Engineer: The target is a DUF4192 domain-containing protein, or possibly one domain of it: MDRLQFSAWQYVAEILPAEELPMLAAHALVDGRDSPALRELAGLPRRSDPAEARELYVLALCELGMPLPDEETAGRCLLVRLAFGLVHGELSPQDVGNGLSMTVTARTREETRFLSVAADYSEWLGPDELPGWEKELRTAAHSLAAATDLGPSIGVPCGRSD

The starting design is a 66-residue minibinder: SLMEQIRELAEEIIESKGDERKREKLWIELARKVVKLKIEIADDEEALEKFLRELEEIRERIKRNQ

Here is the predicted structure of the unmutated complex.
Amino acid sequence: MDRLQFSAWQYVAEILPAEELPMLAAHALVDGRDSPALRELAGLPRRSDPAEARELYVLALCELGMPLPDEETAGRCLLVRLAFGLVHGELSPQDVGNGLSMTVTARTREETRFLSVAADYSEWLGPDELPGWEKELRTAAHSLAAATDLGPSIGVPCGRSD
Amino acid sequence: SLMEQIRELAEEIIESKGDERKREKLWIELARKVVKLKIEIADDEEALEKFLRELEEIRERIKRNQ
Repeated sequence: MDRLQFSAWQYVAEILPAEELPMLAAHALVDGRDSPALRELAGLPRRSDPAEARELYVLALCELGMPLPDEETAGRCLLVRLAFGLVHGELSPQDVGNGLSMTVTARTREETRFLSVAADYSEWLGPDELPGWEKELRTAAHSLAAATDLGPSIGVPCGRSD
Repeated sequence: SLMEQIRELAEEIIESKGDERKREKLWIELARKVVKLKIEIADDEEALEKFLRELEEIRERIKRNQ
């Protein structure tokens, strides 16, 4: 997963705290991304001016050729990412239920189903209810992932020639 | 109703000032309920628009009381 691409969706969705930006930039540098604004952002203290950190972040994305998506795209990409994370075993069902924000959105039938099941999560689900919820969530995630694979507009920016 | 639950969660977030772990859990619960209501009223443009305005007022109130 591209760290900066994921962060761009979070930024537009207003769930990326400014105090996390310097460490995010440092990790991106380690990942091999590089730009003058990215280096400057990585050098900011954690308690830096939030406005300065955000300004450097946006400039760094621009220098790296990574345009910010609109809000609907960001919200849908975050939702799809939760589904792929569950399918690939990177996220637990609880991680999905706890990973929603107010700005996550759904447009298609598969997106709506997955989001609806994820939003039904409660820490109060008992042992009789939790397995059923988890199964329904995984089923919805697989359906969404399959629909996205057949139309890979989101998931395949780096498709190899092979 | 989901709208009443959303208002109650917002008040709990305001009242939990200084308890970051509790506020984090409440924000997650609030997010789930907001999403559920959006889906429930998705086909009613007037209701959705009214809800989004009320939600923004709730957000502003929470920010004011941080």

How does it sit?

Analyst: Mostly along its second helix. Binder Trp27, Leu30 and Val34, with Leu55 and Arg59 from the third helix, gather around Met102 in a target loop. Binder Val35 and Ile39 meet target Leu115, Lys36 pairs with target Asp120, and Arg32 hydrogen-bonds to target Gly97, Asn98 and Tyr121. All structures and binding changes here are computed, and none is confirmed by measurement.

Engineer: What does Leu30Glu do?

Analyst: It is predicted to weaken binding greatly. The leucine lies against target Met102, and with glutamate the binder has no reliable placement. A charge is probably costly in that greasy spot.

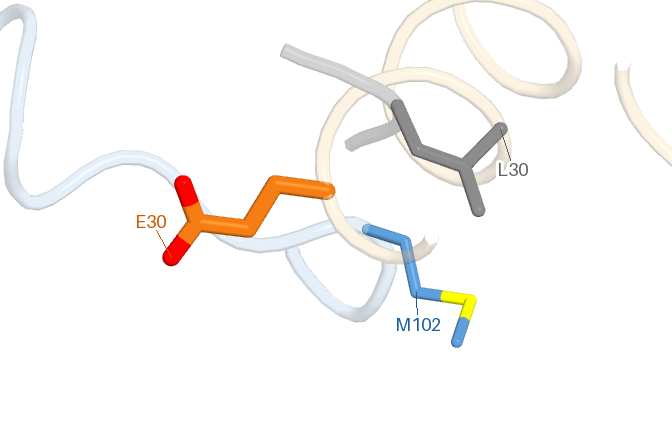
Leu30Glu beside target Met102, with the old side chain gray, the new one orange and target residues blue. Here and below, any dashes link polar atoms that lie close in one sampled model; only those that persist from model to model count as bonds in the text.

Engineer: And Ile28Asn, on the same helix?

Analyst: That variant is a far better predicted binder and becomes the baseline. Both side chains touch target Asn98, and binder Ile39 gains contact with target Thr112. An amide may suit its polar neighbor better than a hydrocarbon does.

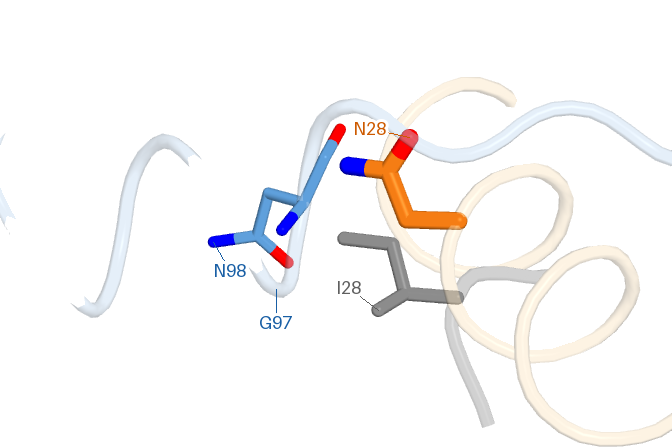
Ile28Asn with target Gly97 and Asn98.

Engineer: What about Leu26Phe?

Analyst: Predicted binding is essentially unchanged. Neither side chain keeps in contact with the target, so leucine stays.

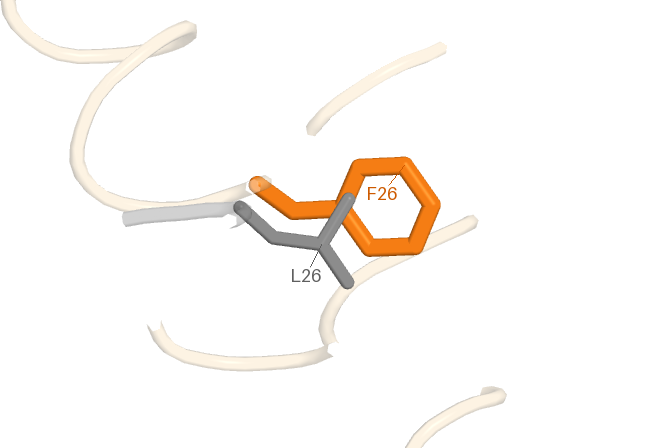
Leu26Phe, with no target residue near enough to draw.

Engineer: How does Ile39Ala fare?

Analyst: It is expected to reduce affinity sharply. Isoleucine reaches Thr112, Leu115 and Ser116 on a target helix, while alanine holds none of them. Other contacts go too, including the salt bridge from binder Arg59 to target Glu71, suggesting that isoleucine's bulk helps seat the binder.

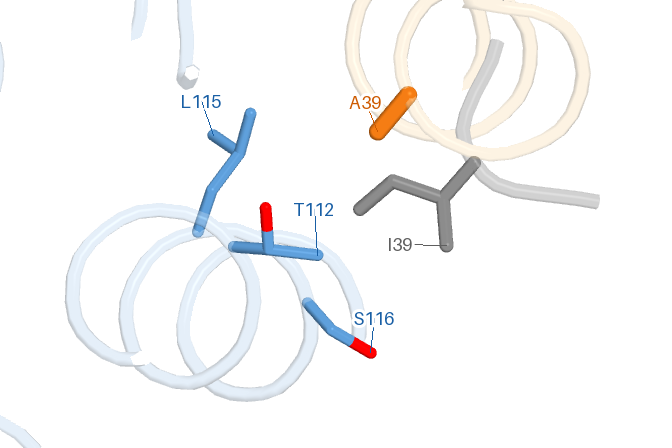
Ile39Ala with target Thr112, Leu115 and Ser116.

Engineer: What happens with Lys25Arg?

Analyst: It performs about the same in silico, so lysine remains. Lysine forms a salt bridge with target Glu123, whereas arginine simply rests against it, still offering a positive charge.

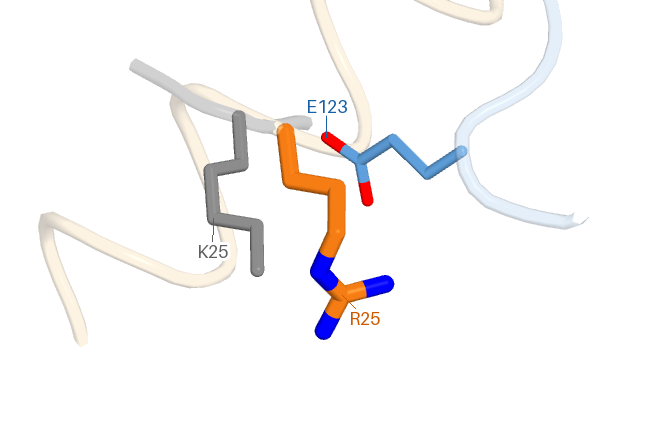
Lys25Arg beside target Glu123.

Engineer: And Lys25Glu?

Analyst: That one is predicted to bind much worse. The salt bridge gives way to two negative charges side by side, and binder Ile39 loses target Thr112. Taken with the arginine result, this suggests that charge near target Glu123 matters more than the exact pairing.

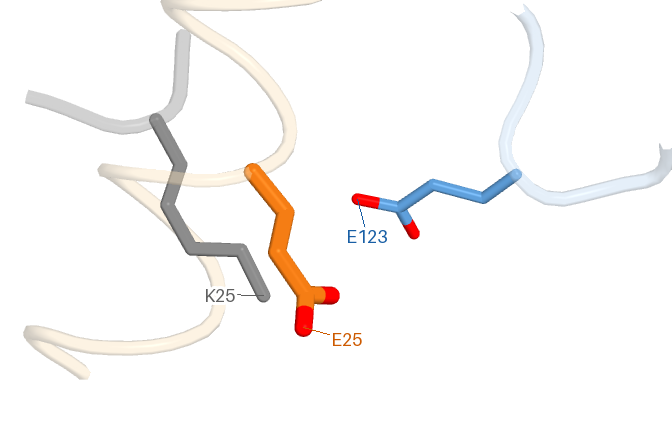
Lys25Glu beside target Glu123.

Engineer: What comes of Ala31Leu/Arg32Lys?

Analyst: The pair underperforms badly in silico, with no dependable bound arrangement. Ala31 fits against target Leu100 and Ser101, where leucine may be too large. Lysine has fewer donors than Arg32 for hydrogen bonds to target Asn98 and the backbone of Gly97 and Tyr121. Either swap could be responsible.

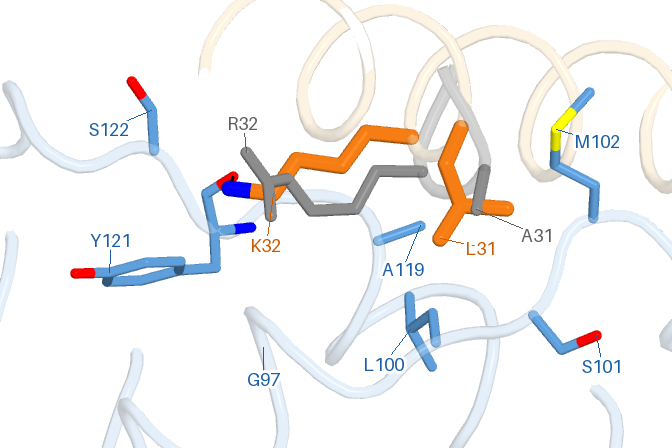
Ala31Leu/Arg32Lys with target residues including Gly97, Leu100, Ser101 and Tyr121.

Engineer: What does Trp27Tyr change?

Analyst: It is expected to enhance affinity, and it joins the baseline. Tyrosine gives up tryptophan's hydrogen bond to the backbone of target Glu14, but keeps contact with Met102 and adds Ile15. The smaller ring may fit better between those target residues.

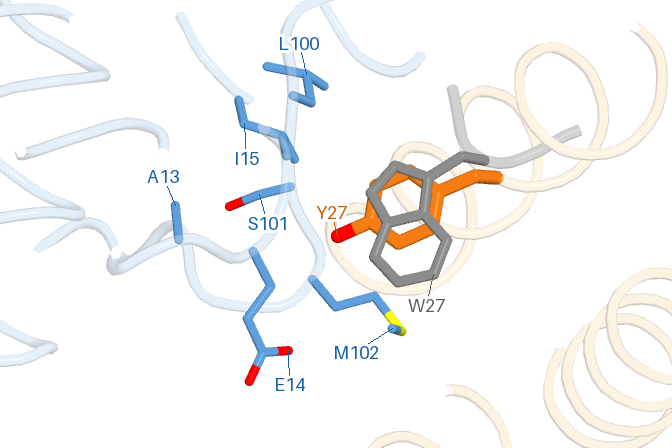
Trp27Tyr with target residues including Glu14, Ile15 and Met102.

Engineer: How about Asn28Leu/Lys38Arg?

Analyst: This is a much poorer predicted binder. Leucine still touches target Asn98, but makes position 28 hydrophobic again. Lys38 hydrogen-bonds to the backbone of target Met102 and Val104, while arginine only grazes that loop. Binder Tyr27 also loses target Ile15 and Met102. The two swaps' shares cannot be separated.

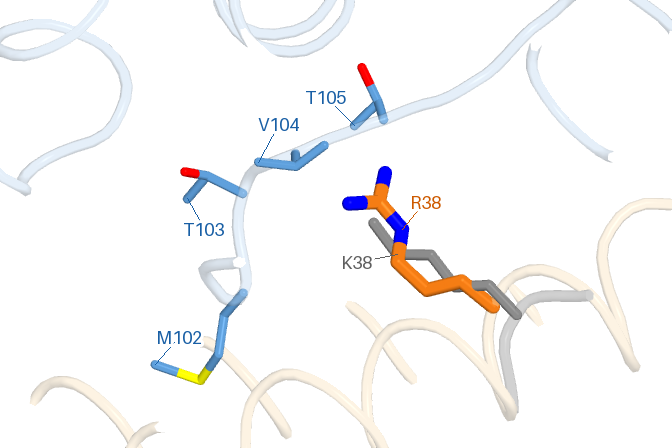
Lys38Arg with target Met102, Thr103, Val104 and Thr105.

Engineer: And Glu24Arg/Leu30Ala?

Analyst: Together they are predicted to strengthen binding, and both carry forward. Glu24 has no lasting target contact, whereas arginine forms salt bridges with target Glu19 and Glu20, despite lying near target Arg46. Alanine only brushes target Met102, but binder Leu55 now touches that residue and Tyr27 hydrogen-bonds to its backbone. The charge pairing is a plausible benefit, though neither swap is tested alone.

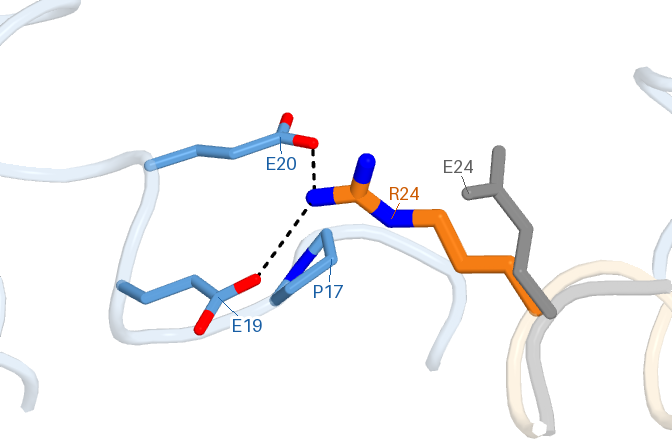
Glu24Arg with target Pro17, Glu19 and Glu20.

Engineer: Does Arg21Ile make a difference?

Analyst: No appreciable one to predicted affinity. Neither residue engages the target consistently, and arginine is kept.

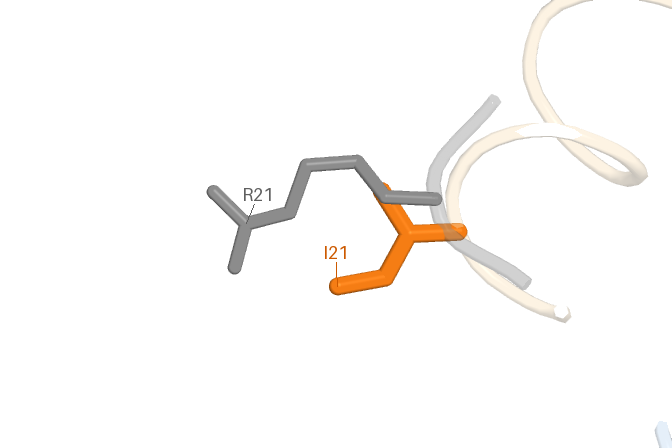
Arg21Ile, with no target residue within drawing range.

Engineer: What about Asp43Glu?

Analyst: Predicted binding stays about level, and so the baseline stands. This binder loop position makes no regular target contact with either acid. Binder Arg24 loses its salt bridge to target Glu19, at no evident cost.

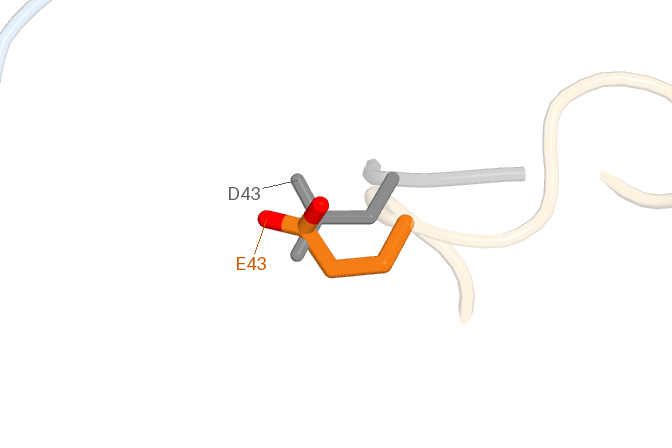
Asp43Glu, with no target residue close enough to show.

Engineer: Where does Lys36Trp lead?

Analyst: It is predicted to bind worse. Tryptophan touches target Ser116, Ala119 and Asp120 and hydrogen-bonds to the Ala119 backbone, but forfeits lysine's salt bridge with Asp120. Binder Ile39 also loses target Thr112 and Leu115, so the large ring may be disturbing its neighbors' fit.

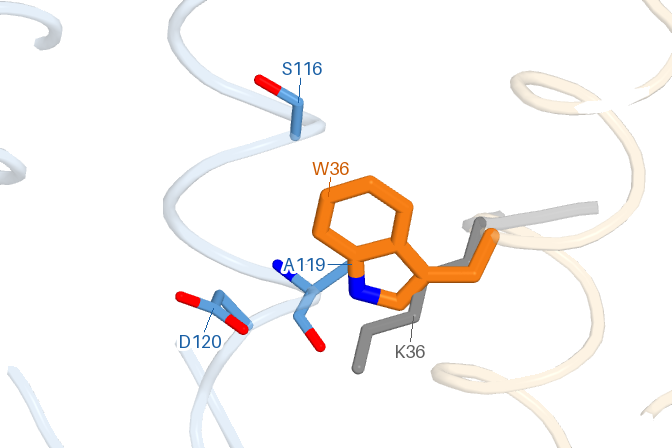
Lys36Trp with target Ser116, Ala119 and Asp120.

Engineer: And Glu29Met?

Analyst: It outperforms the baseline in silico and replaces it. Glutamate has no persistent target contact, and methionine only skims target Glu123. Binder Tyr27 trades target Ile15 for Ser101 and Glu14, hydrogen-bonding to the latter. Removing a negative charge near Glu123 may help, though the direct contacts explain little.

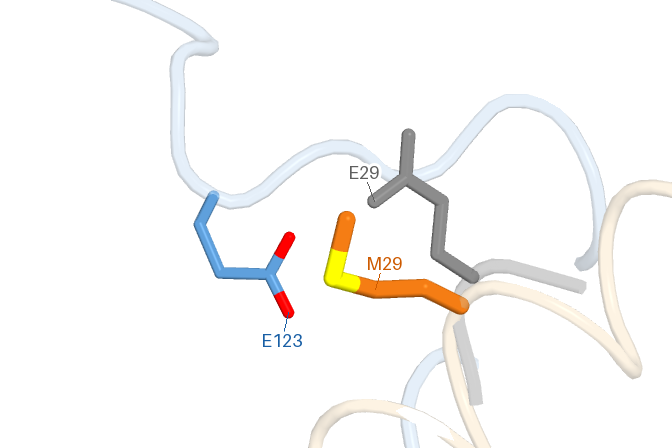
Glu29Met near target Glu123.

Engineer: What is the effect of Val34Tyr?

Analyst: A large drop in affinity is expected. Both residues touch target Met102, but with tyrosine, binder Tyr27 loses target Glu14 and binder Val35 loses target Leu100. Some contacts form elsewhere, yet the ring probably crowds a space that valine fits.

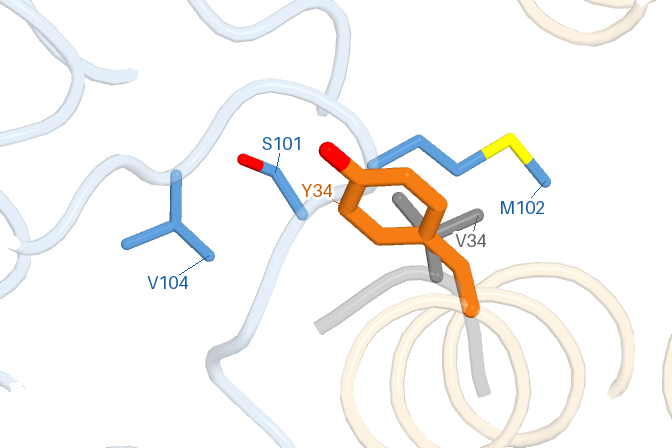
Val34Tyr with target Ser101, Met102 and Val104.

Engineer: How does Arg24Tyr/Ile39Lys do?

Analyst: It is predicted to bind far worse, and no trustworthy complex emerges. Tyrosine cannot reproduce Arg24's salt bridge with target Glu19, and lysine brings a charge to the position where Ile39 meets target Leu115. The alanine variant shows that position 39 is sensitive, but either swap may contribute here.

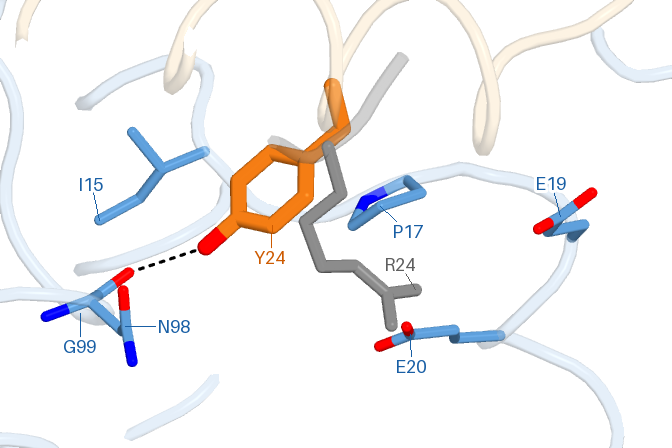
Arg24Tyr with target residues including Pro17, Glu19 and Glu20.

Engineer: Which design comes out best overall?

Analyst: The one carrying Glu24Arg/Trp27Tyr/Ile28Asn/Glu29Met/Leu30Ala. It is a far better predicted binder than the start, and its interface is modelled with confidence. Its sequence is: SLMEQIRELAEEIIESKGDERKRRKLYNMAARKVVKLKIEIADDEEALEKFLRELEEIRERIKRNQ

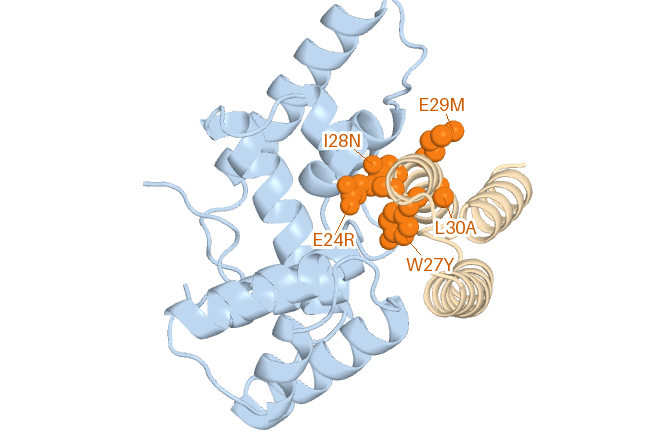
The final complex, with the target pale blue, the binder pale orange and side chains that differ from the start as orange spheres.

Engineer: So what does this target want from a binder?

Analyst: The predictions favor a helix fitted closely along the target's Met102 loop and Leu115 helix. On the binder, that means tyrosine at 27, compact valine at 34, and hydrophobic Val35 and Ile39, with Leu55 and Arg59 also bordering target Met102. Position 28 favors polar asparagine, which hydrogen-bonds to the target's Asn98 backbone in the final model. Small Ala31 and the hydrogen-bond donors Arg32 and Lys38 look worth keeping, though each is changed only as part of a pair.

Around this core, the predictions favor positive charges facing target acids: lysine or arginine at 25 for Glu123, Lys36 for Asp120, and probably Arg24 for Glu19, which arrives together with Ala30. Methionine is preferred to glutamate at 29, while the swaps at 21, 26 and 43 matter little. The things to avoid are glutamate at 25 or 30, large rings at 34 or 36, and trimming Ile39 to alanine.